# Nanobody substitutions against a HAD family phosphatase

The target is a HAD family phosphatase from the Bacteroidota/Chlorobiota group.

Target sequence: MERLTNNDVTVILFDLGRVLMHIDFDAFPNKLGLTTKEQRAPYEMGVKKINLLYECGKMTTKEFLDALHPLFDGRFTREQILDAYDSIIVEDNQDIIPFVHSVREKYTIAILSNTSPSHWKKVLRVSSVVRLFSHTFTSFQLGAMKPSSVVYKEVCKSLNVKPHEIIFIDDLKENIDGAVASGMRGLVYNNIEQLKII

Starting nanobody, numbered sequentially: EVQLVESGGGQVETGGSLRLSCQASGSLSSFFNLAWFRQRPGKEREFVATILIRTSETTYGSSVKGRFTISRDNAKSTVYLQMNSLKPEDTAVYYCYALYPRGDSWGQGTQVTVSS

Co-folded model of the target and the binder:
Amino acid sequence: MERLTNNDVTVILFDLGRVLMHIDFDAFPNKLGLTTKEQRAPYEMGVKKINLLYECGKMTTKEFLDALHPLFDGRFTREQILDAYDSIIVEDNQDIIPFVHSVREKYTIAILSNTSPSHWKKVLRVSSVVRLFSHTFTSFQLGAMKPSSVVYKEVCKSLNVKPHEIIFIDDLKENIDGAVASGMRGLVYNNIEQLKII
Amino acid sequence: EVQLVESGGGQVETGGSLRLSCQASGSLSSFFNLAWFRQRPGKEREFVATILIRTSETTYGSSVKGRFTISRDNAKSTVYLQMNSLKPEDTAVYYCYALYPRGDSWGQGTQVTVSS
């Protein structure tokens, strides 16, 4: 191989949620009995802010629960909160599994996920597809999240590849736009038909 | 950024053939692939065929395999879709697609109509 050109793809990089795994964001409030918009509204902004810190690696799981517990006015135990929070992680996306097996024979496969320590622990416990990956990049370990250029640069550095060698598959356009701005190729994932070009 | 322009669509009778072309606005050297998708009336867009630029490896959707052939001409920055043994269910708008560094592109589409 004389010179790597712009068409030299060596890595397929996958998002986790709604790509490799089914997730249900409503499961968290629903399992706490907060099933309507009115029931959720008092907590929504506080939960969002605390979860952002947790997903960026700014909190341990204990600190996360210690912050959420008083936010809910003592209505739920830390154990109830964590169980409900982890219920967001559902199961493998069966549709993508044959594709992952196919591409791992020809490409290095890796995960780039905005996720938290607790969710990641559950993913490792329940997922069969995630176990196929030896290269995983999570926001809480990186201290930064998609679509920040930091995460894409760190993936390239850790894998010792240039951005143009990567096809990134993520369901969120903003994450793909960030990757593309960093020089990667990107696919906004909606269904398995799109991946057949690979 | 990259422009893709399809041509070669039209009307043809069942059992007939058409050849679609898609010309890219620049060199194919940076492209991962060139591909065809189609959108049949009332259906979502579906994969038809792809050719990988580096290896020339081709892949086909199950409904067209054996009847359609994708090929390319690097000098003309063009991909072709040879469609043989056409059926009424092949009636669709056919879109060219390319994936390359920093982006992807869709053509505007060309109509193929297969009459009974």

All structures and binding effects here are predicted by computation, and none has been measured in a laboratory.

## CDR2 and CDR1 near target Ile198 and Arg185

The first step changes nanobody leucine 52, which grazes target Ile197, to glutamine. The substitution produces a predicted gain in binding and enters the working design. Gln52 lightly touches target Lys106, Tyr107, Ile197 and Ile198, and binder Arg102 gains a hydrogen bond to the target's Ala181 backbone. A polar tip may suit this partly polar site.

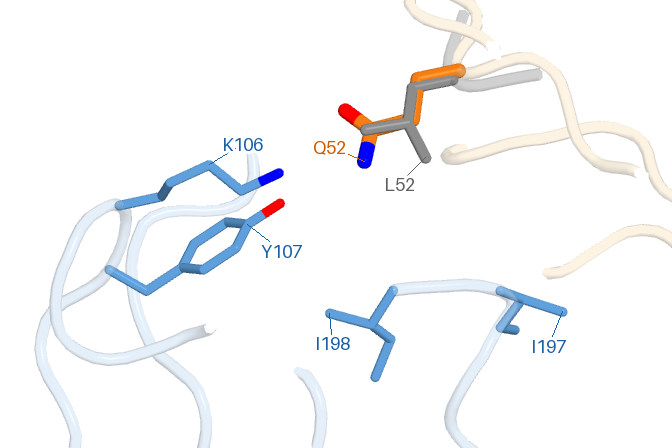
Leucine 52 to glutamine beside target Lys106, Tyr107, Ile197 and Ile198, with the old side chain gray, the new one orange and target residues blue. Throughout, dashed lines are the polar contacts of just the one model drawn; the text goes by what most predictions agree on, which may be fewer bonds.

Next come serine 30 to aspartate and glutamine 52 to lysine. Ser30 hydrogen-bonds through its backbone to target Arg185, and Gln52 makes the light contacts just described. For predicted binding the pair is beneficial, and both carry forward. Asp30 keeps the backbone bond, while Lys52 packs against target Ile198 and hydrogen-bonds to its backbone. That grip may outweigh repulsion from nearby target Lys106, though neither substitution is isolated.

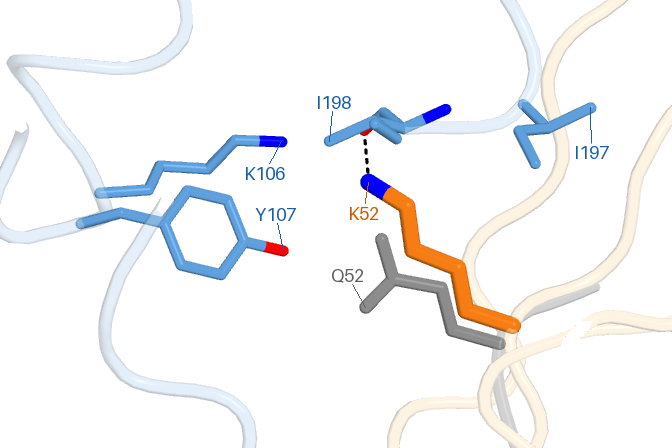
Glutamine 52 to lysine, with target Lys106, Tyr107, Ile197 and Ile198.

Serine 29, which has no steady contact, becomes threonine, and aspartate 30, bonded to target Arg185, becomes tyrosine. The modelled binder underperforms the working design. Thr29 remains unengaged and Tyr30 only brushes Arg185, so the lost hydrogen bond may contribute.

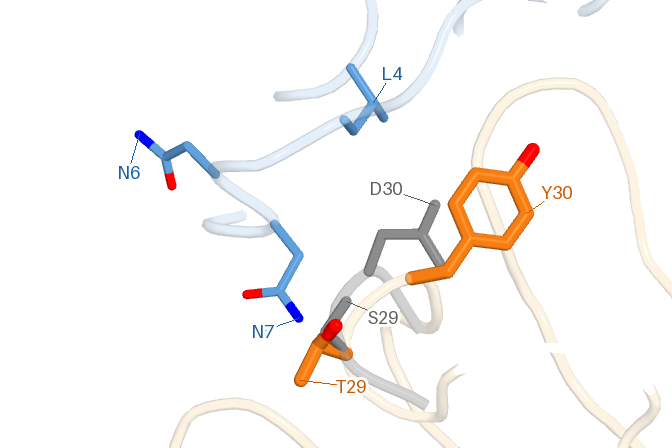
Aspartate 30 to tyrosine and serine 29 to threonine, with target Leu4, Asn6 and Asn7.

## Light contacts and the loop rims

Threonine 59 to phenylalanine accompanies aspartate 104 to serine. The old residues just reach target Lys196 and Gly186, respectively. With these swapped in, the nanobody ends up a much weaker predicted binder. It has no reliable pose, and such faint original contacts do not explain why.

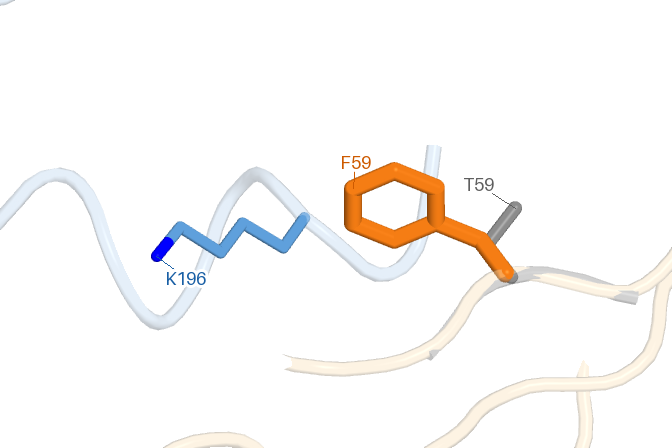
Threonine 59 to phenylalanine near target Lys196, with the variant laid onto the earlier pose.

This step takes aspartate 30 to leucine and tyrosine 100 to serine. Asp30 holds its backbone bond to target Arg185, which Tyr100 skims. The pair produces no net change in predicted binding and is not kept. Both contacts survive, suggesting that neither depends on the original side chain.

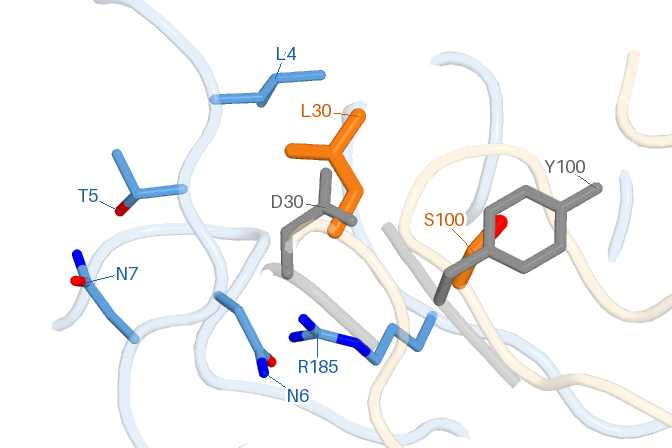
Aspartate 30 to leucine and tyrosine 100 to serine, with target Leu4, Thr5, Asn6, Asn7 and Arg185.

## The hydrophobic patch and the CDR3 edge

Phenylalanine 32 to leucine is paired with lysine 52 to isoleucine. Phe32 rests on target Val9, Ile167 and Ile198, and Lys52 grips Ile198. The combination is predicted to be strongly detrimental, leaving no dependable pose. Leucine may underfill the patch and isoleucine lacks lysine's hydrogen-bonding tip, but their effects cannot be separated.

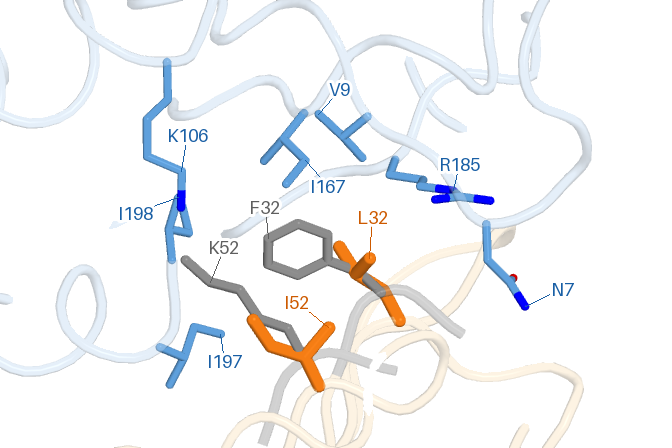
Phenylalanine 32 to leucine and lysine 52 to isoleucine, with target Asn7, Val9, Lys106, Ile167, Arg185, Ile197 and Ile198.

From the same contacts, phenylalanine 32 goes to tyrosine and lysine 52 to leucine. The modelled binder falls far short of the working design, again without a trustworthy pose. Losing the lysine is common to both steps, yet the starting design docks with Leu52, so that alone is an incomplete explanation.

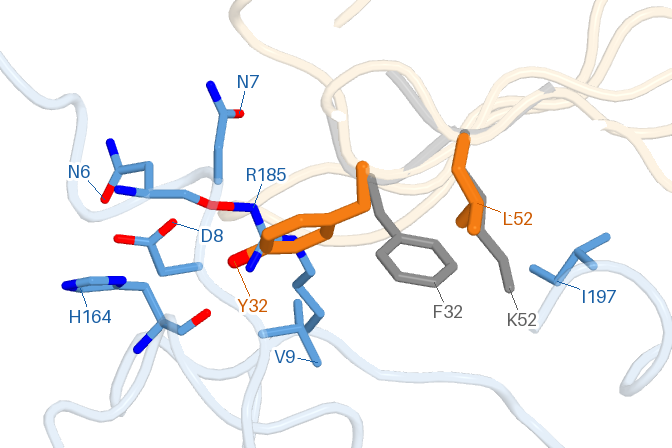
Phenylalanine 32 to tyrosine and lysine 52 to leucine, laid onto the earlier pose, with target Asn6, Asn7, Asp8, Val9, His164, Arg185 and Ile197.

Glycine 103, in faint contact with target Val180, changes to phenylalanine. The nanobody ends up a much weaker binder in the prediction. The ring packs on target Ile176, Asp177 and Val188, but binder Leu99 and Pro101 stop packing on target Arg185. In this version of CDR3, accommodating the ring may displace the loop.

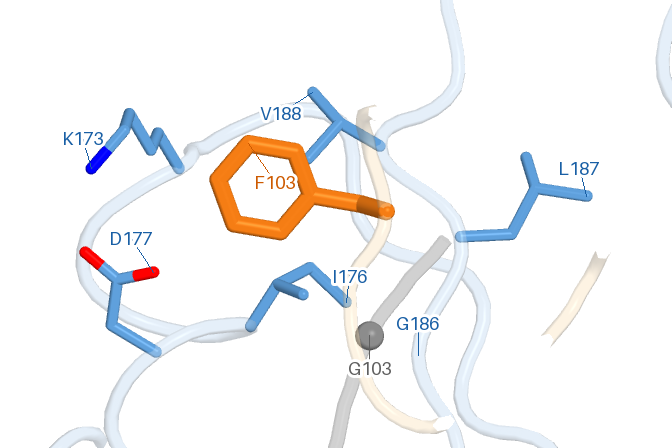
Glycine 103 to phenylalanine, with the old binder laid onto the new pose, beside target Lys173, Ile176, Asp177, Gly186, Leu187 and Val188.

Phenylalanine 32 to arginine comes with arginine 102 to methionine. Phe32 covers the hydrophobic patch, while Arg102 grazes target Val180, Ala181 and Met184. Together they produce a large predicted loss in binding, and no convincing pose emerges. A charge among target Val9, Ile167 and Ile198 is plausibly costly, although Met102 may contribute.

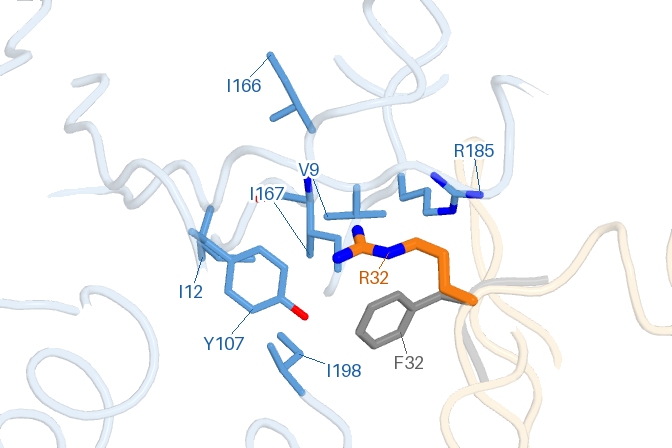
Phenylalanine 32 to arginine, laid onto the earlier pose, with target Val9, Ile12, Tyr107, Ile166, Ile167, Arg185 and Ile198.

Glycine 103, still just reaching target Val180, now becomes arginine. For predicted binding this is detrimental. Arg103 forms a salt bridge with target Asp177 but sits near the like charge of target Lys173. Binder Asp30 also loses its bond to target Arg185, and binder Arg54 its salt bridge to target Asp8, so the new ion pair probably costs more than it returns.

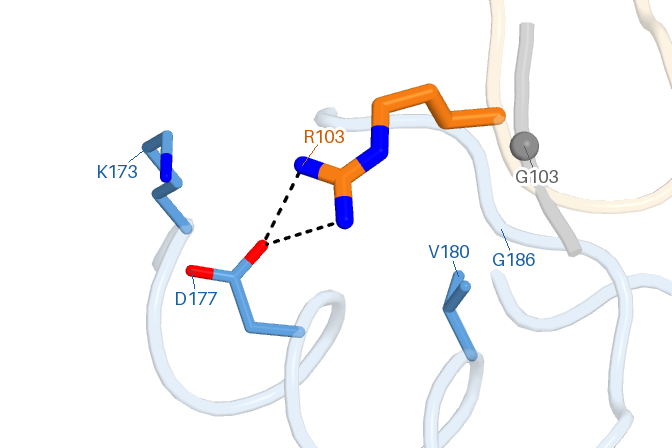
Glycine 103 to arginine, with target Lys173, Asp177, Val180 and Gly186.

## CDR1 and CDR3 around target Ile197

The next substitutions are aspartate 30 to lysine and asparagine 33 to glycine. Asp30 bonds to target Arg185, and Asn33 packs on target Ile197. The modelled binder underperforms the working design by a wide margin. Lys30 loses the bond and merely brushes target Asn6, while Gly33 scarcely reaches Ile197. Charge repulsion from Arg185 and lost packing could both matter.

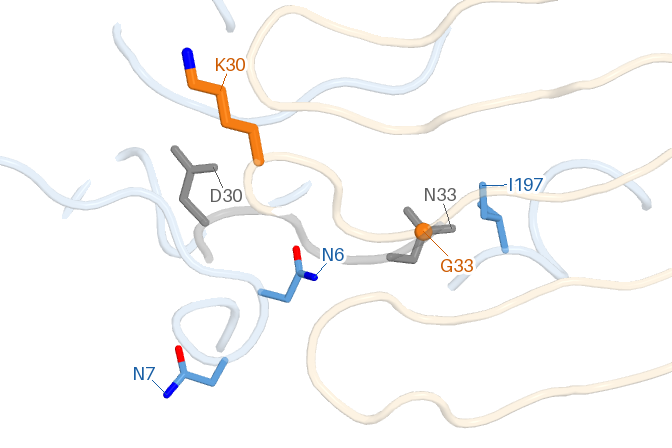
Aspartate 30 to lysine and asparagine 33 to glycine, with target Asn6, Asn7 and Ile197.

Asparagine 33, against target Ile197, becomes alanine, and tyrosine 100, skimming target Arg185, becomes glycine. The nanobody ends up a stronger predicted binder, and both substitutions join the working design. Ala33 keeps the packing, Gly100 remains a light contact, and binder Tyr97 gains a hydrogen bond to target Gln194. Binder Ala35 now meets Ile197 as binder Phe37 and Phe47 leave it. A methyl group may suit Ile197 and glycine may free CDR3, but the credit cannot be divided.

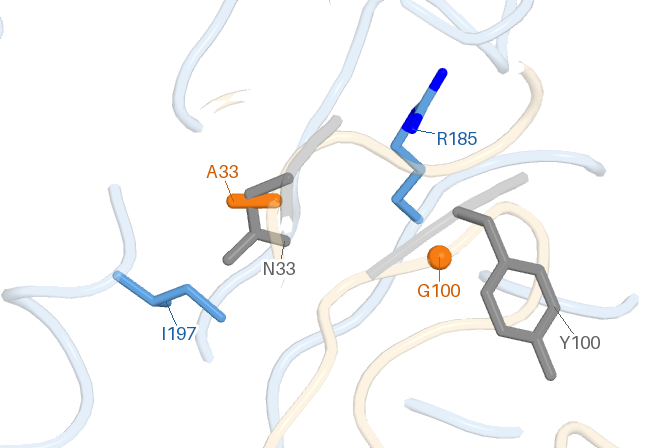
Asparagine 33 to alanine and tyrosine 100 to glycine, with target Arg185 and Ile197.

Leucine 99 to isoleucine is combined with glycine 103 to phenylalanine. Leu99 packs on target Ile167, Ile197 and Ile198, and Gly103 grazes target Val180 and Gly186. The pair produces a predicted gain in binding and carries forward. Ile99 adds target Leu187 to its contacts, and Phe103 lies across target Lys173, Ile176, Asp177 and Val180. The same phenylalanine fared badly earlier, so its fit probably depends on Ile99, on the recent Ala33 and Gly100, or on their combination.

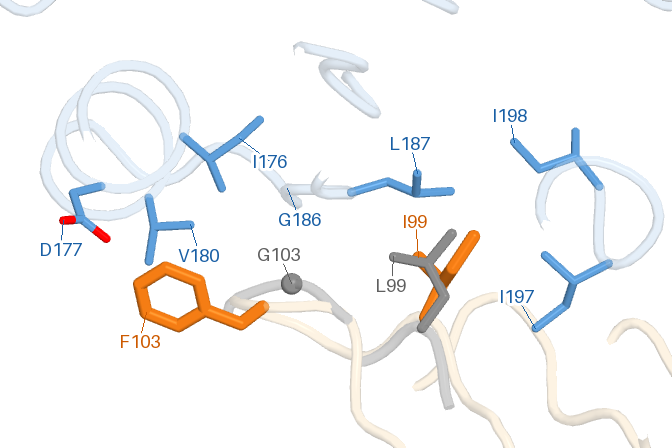
Leucine 99 to isoleucine and glycine 103 to phenylalanine, with target Ile176, Asp177, Val180, Gly186, Leu187, Ile197 and Ile198.

## CDR2 and the target's N-terminal loop

Threonine 50 goes to arginine and threonine 59 to serine. Thr50 packs on target Ile197 and hydrogen-bonds to its backbone, while Thr59 has no steady partner. For predicted binding the pair is neutral, and it is set aside. Arg50 keeps the packing without the bond, and Ser59 stays unengaged. Binder Lys52 trades packing on target Ile198 for a hydrogen bond to target Tyr107, so gains and losses may cancel.

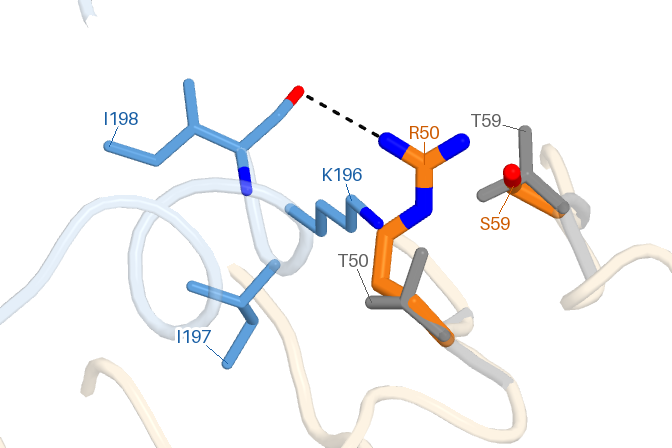
Threonine 50 to arginine and threonine 59 to serine, with target Lys196, Ile197 and Ile198.

Phenylalanine 32 to tyrosine now accompanies arginine 54 to lysine. Phe32 packs on target Val9, Tyr107, Ile167 and Ile198, and Arg54 forms a salt bridge with target Asp8. The modelled binder performs like the working design, which stays unchanged. Tyr32 still covers the patch and hydrogen-bonds to Tyr107, and Lys54 preserves the bridge. Tyrosine therefore seems tolerated here, with Lys52 present.

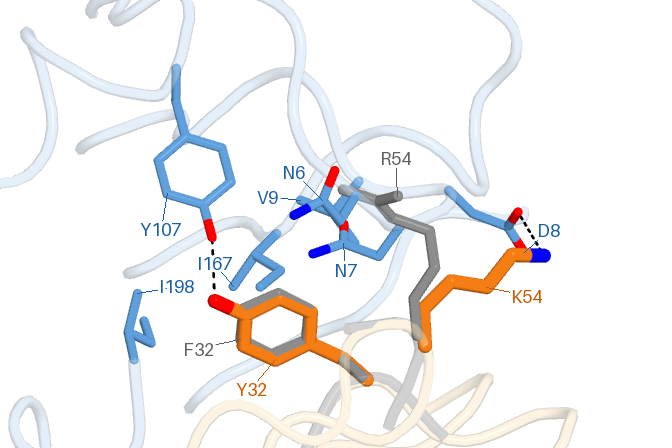
Phenylalanine 32 to tyrosine and arginine 54 to lysine, with target Asn6, Asn7, Asp8, Val9, Tyr107, Ile167 and Ile198.

Serine 27, without a steady contact, changes to lysine, and arginine 54, paired with target Asp8, to isoleucine. The nanobody is predicted to bind much like the working design, and neither is kept. Lys27 finds no partner, and Ile54 only brushes target Thr5 and Asp8. The salt bridge appears dispensable, perhaps because water competes for it.

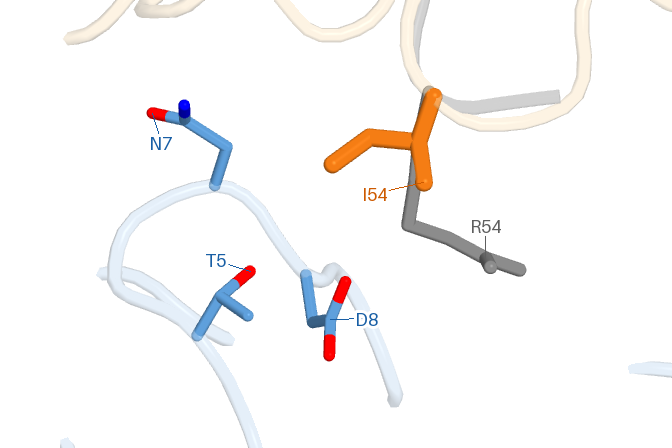
Arginine 54 to isoleucine, with target Thr5, Asn7 and Asp8.

## CDR3 along the target strand

Aspartate 104 becomes phenylalanine. In the working design, Asp104 pairs backbone to backbone with target Gly186, packs on Leu187, and hydrogen-bonds to Gln194 and the Val188 backbone. The substitution produces a large predicted loss in binding. Phe104 makes no steady contact, and the bonds from binder Tyr97 to target Gln194 and binder Gly100 to target Arg185 disappear. The bulky ring cannot replace the carboxylate's hydrogen bonds and probably unseats this stretch of CDR3.

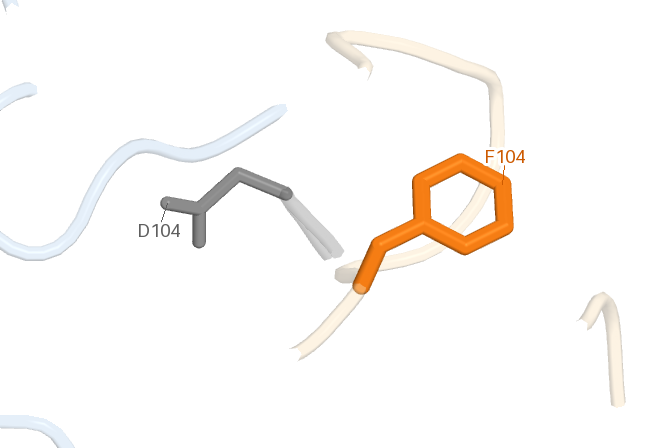
Aspartate 104 to phenylalanine, with the old binder laid onto the new pose and no target residue close enough to draw.

## The interface as a whole

The best design carries Asp30, Ala33, Lys52, Ile99, Gly100 and Phe103. It has a confidently modelled interface and is predicted to bind far better than the start.

Final sequence: EVQLVESGGGQVETGGSLRLSCQASGSLSDFFALAWFRQRPGKEREFVATIKIRTSETTYGSSVKGRFTISRDNAKSTVYLQMNSLKPEDTAVYYCYAIGPRFDSWGQGTQVTVSS

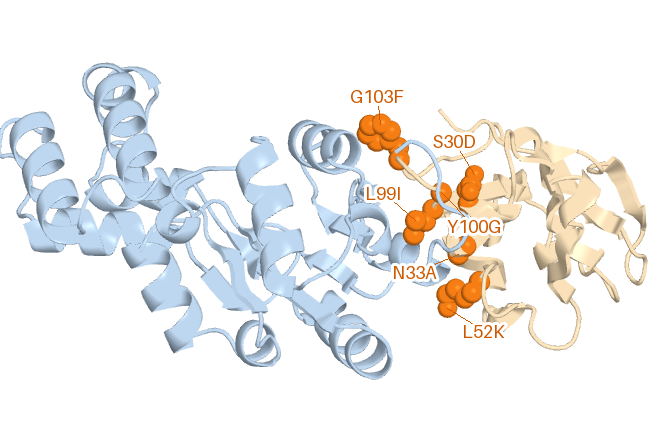
The whole final complex, with the target pale blue, the binder pale orange and side chains that differ from the start as orange spheres.

The predictions favor nonpolar coverage of target Val9, Ile167, Leu187, Ile197 and Ile198. On the binder, that means an aromatic ring at 32, a small side chain such as alanine at 33, and isoleucine at 99. Lysine at 52 adds a hydrogen bond to the target's Ile198 backbone.

In CDR3, they favor aspartate at 104 to anchor the loop to target Gly186, Val188 and Gln194. Phenylalanine at 103 covers target Ile176 and Val180, but is favored only alongside Ala33, Ile99 and Gly100. Binder position 30 should preserve its backbone bond to target Arg185, as serine, aspartate and leucine do, while position 54 is permissive.

The predictions argue against phenylalanine at 104 and arginine at 103. Less certainly, because they were tested only in pairs, they also disfavor leucine or arginine at 32, tyrosine or lysine at 30, glycine at 33, and aliphatic replacements for Lys52.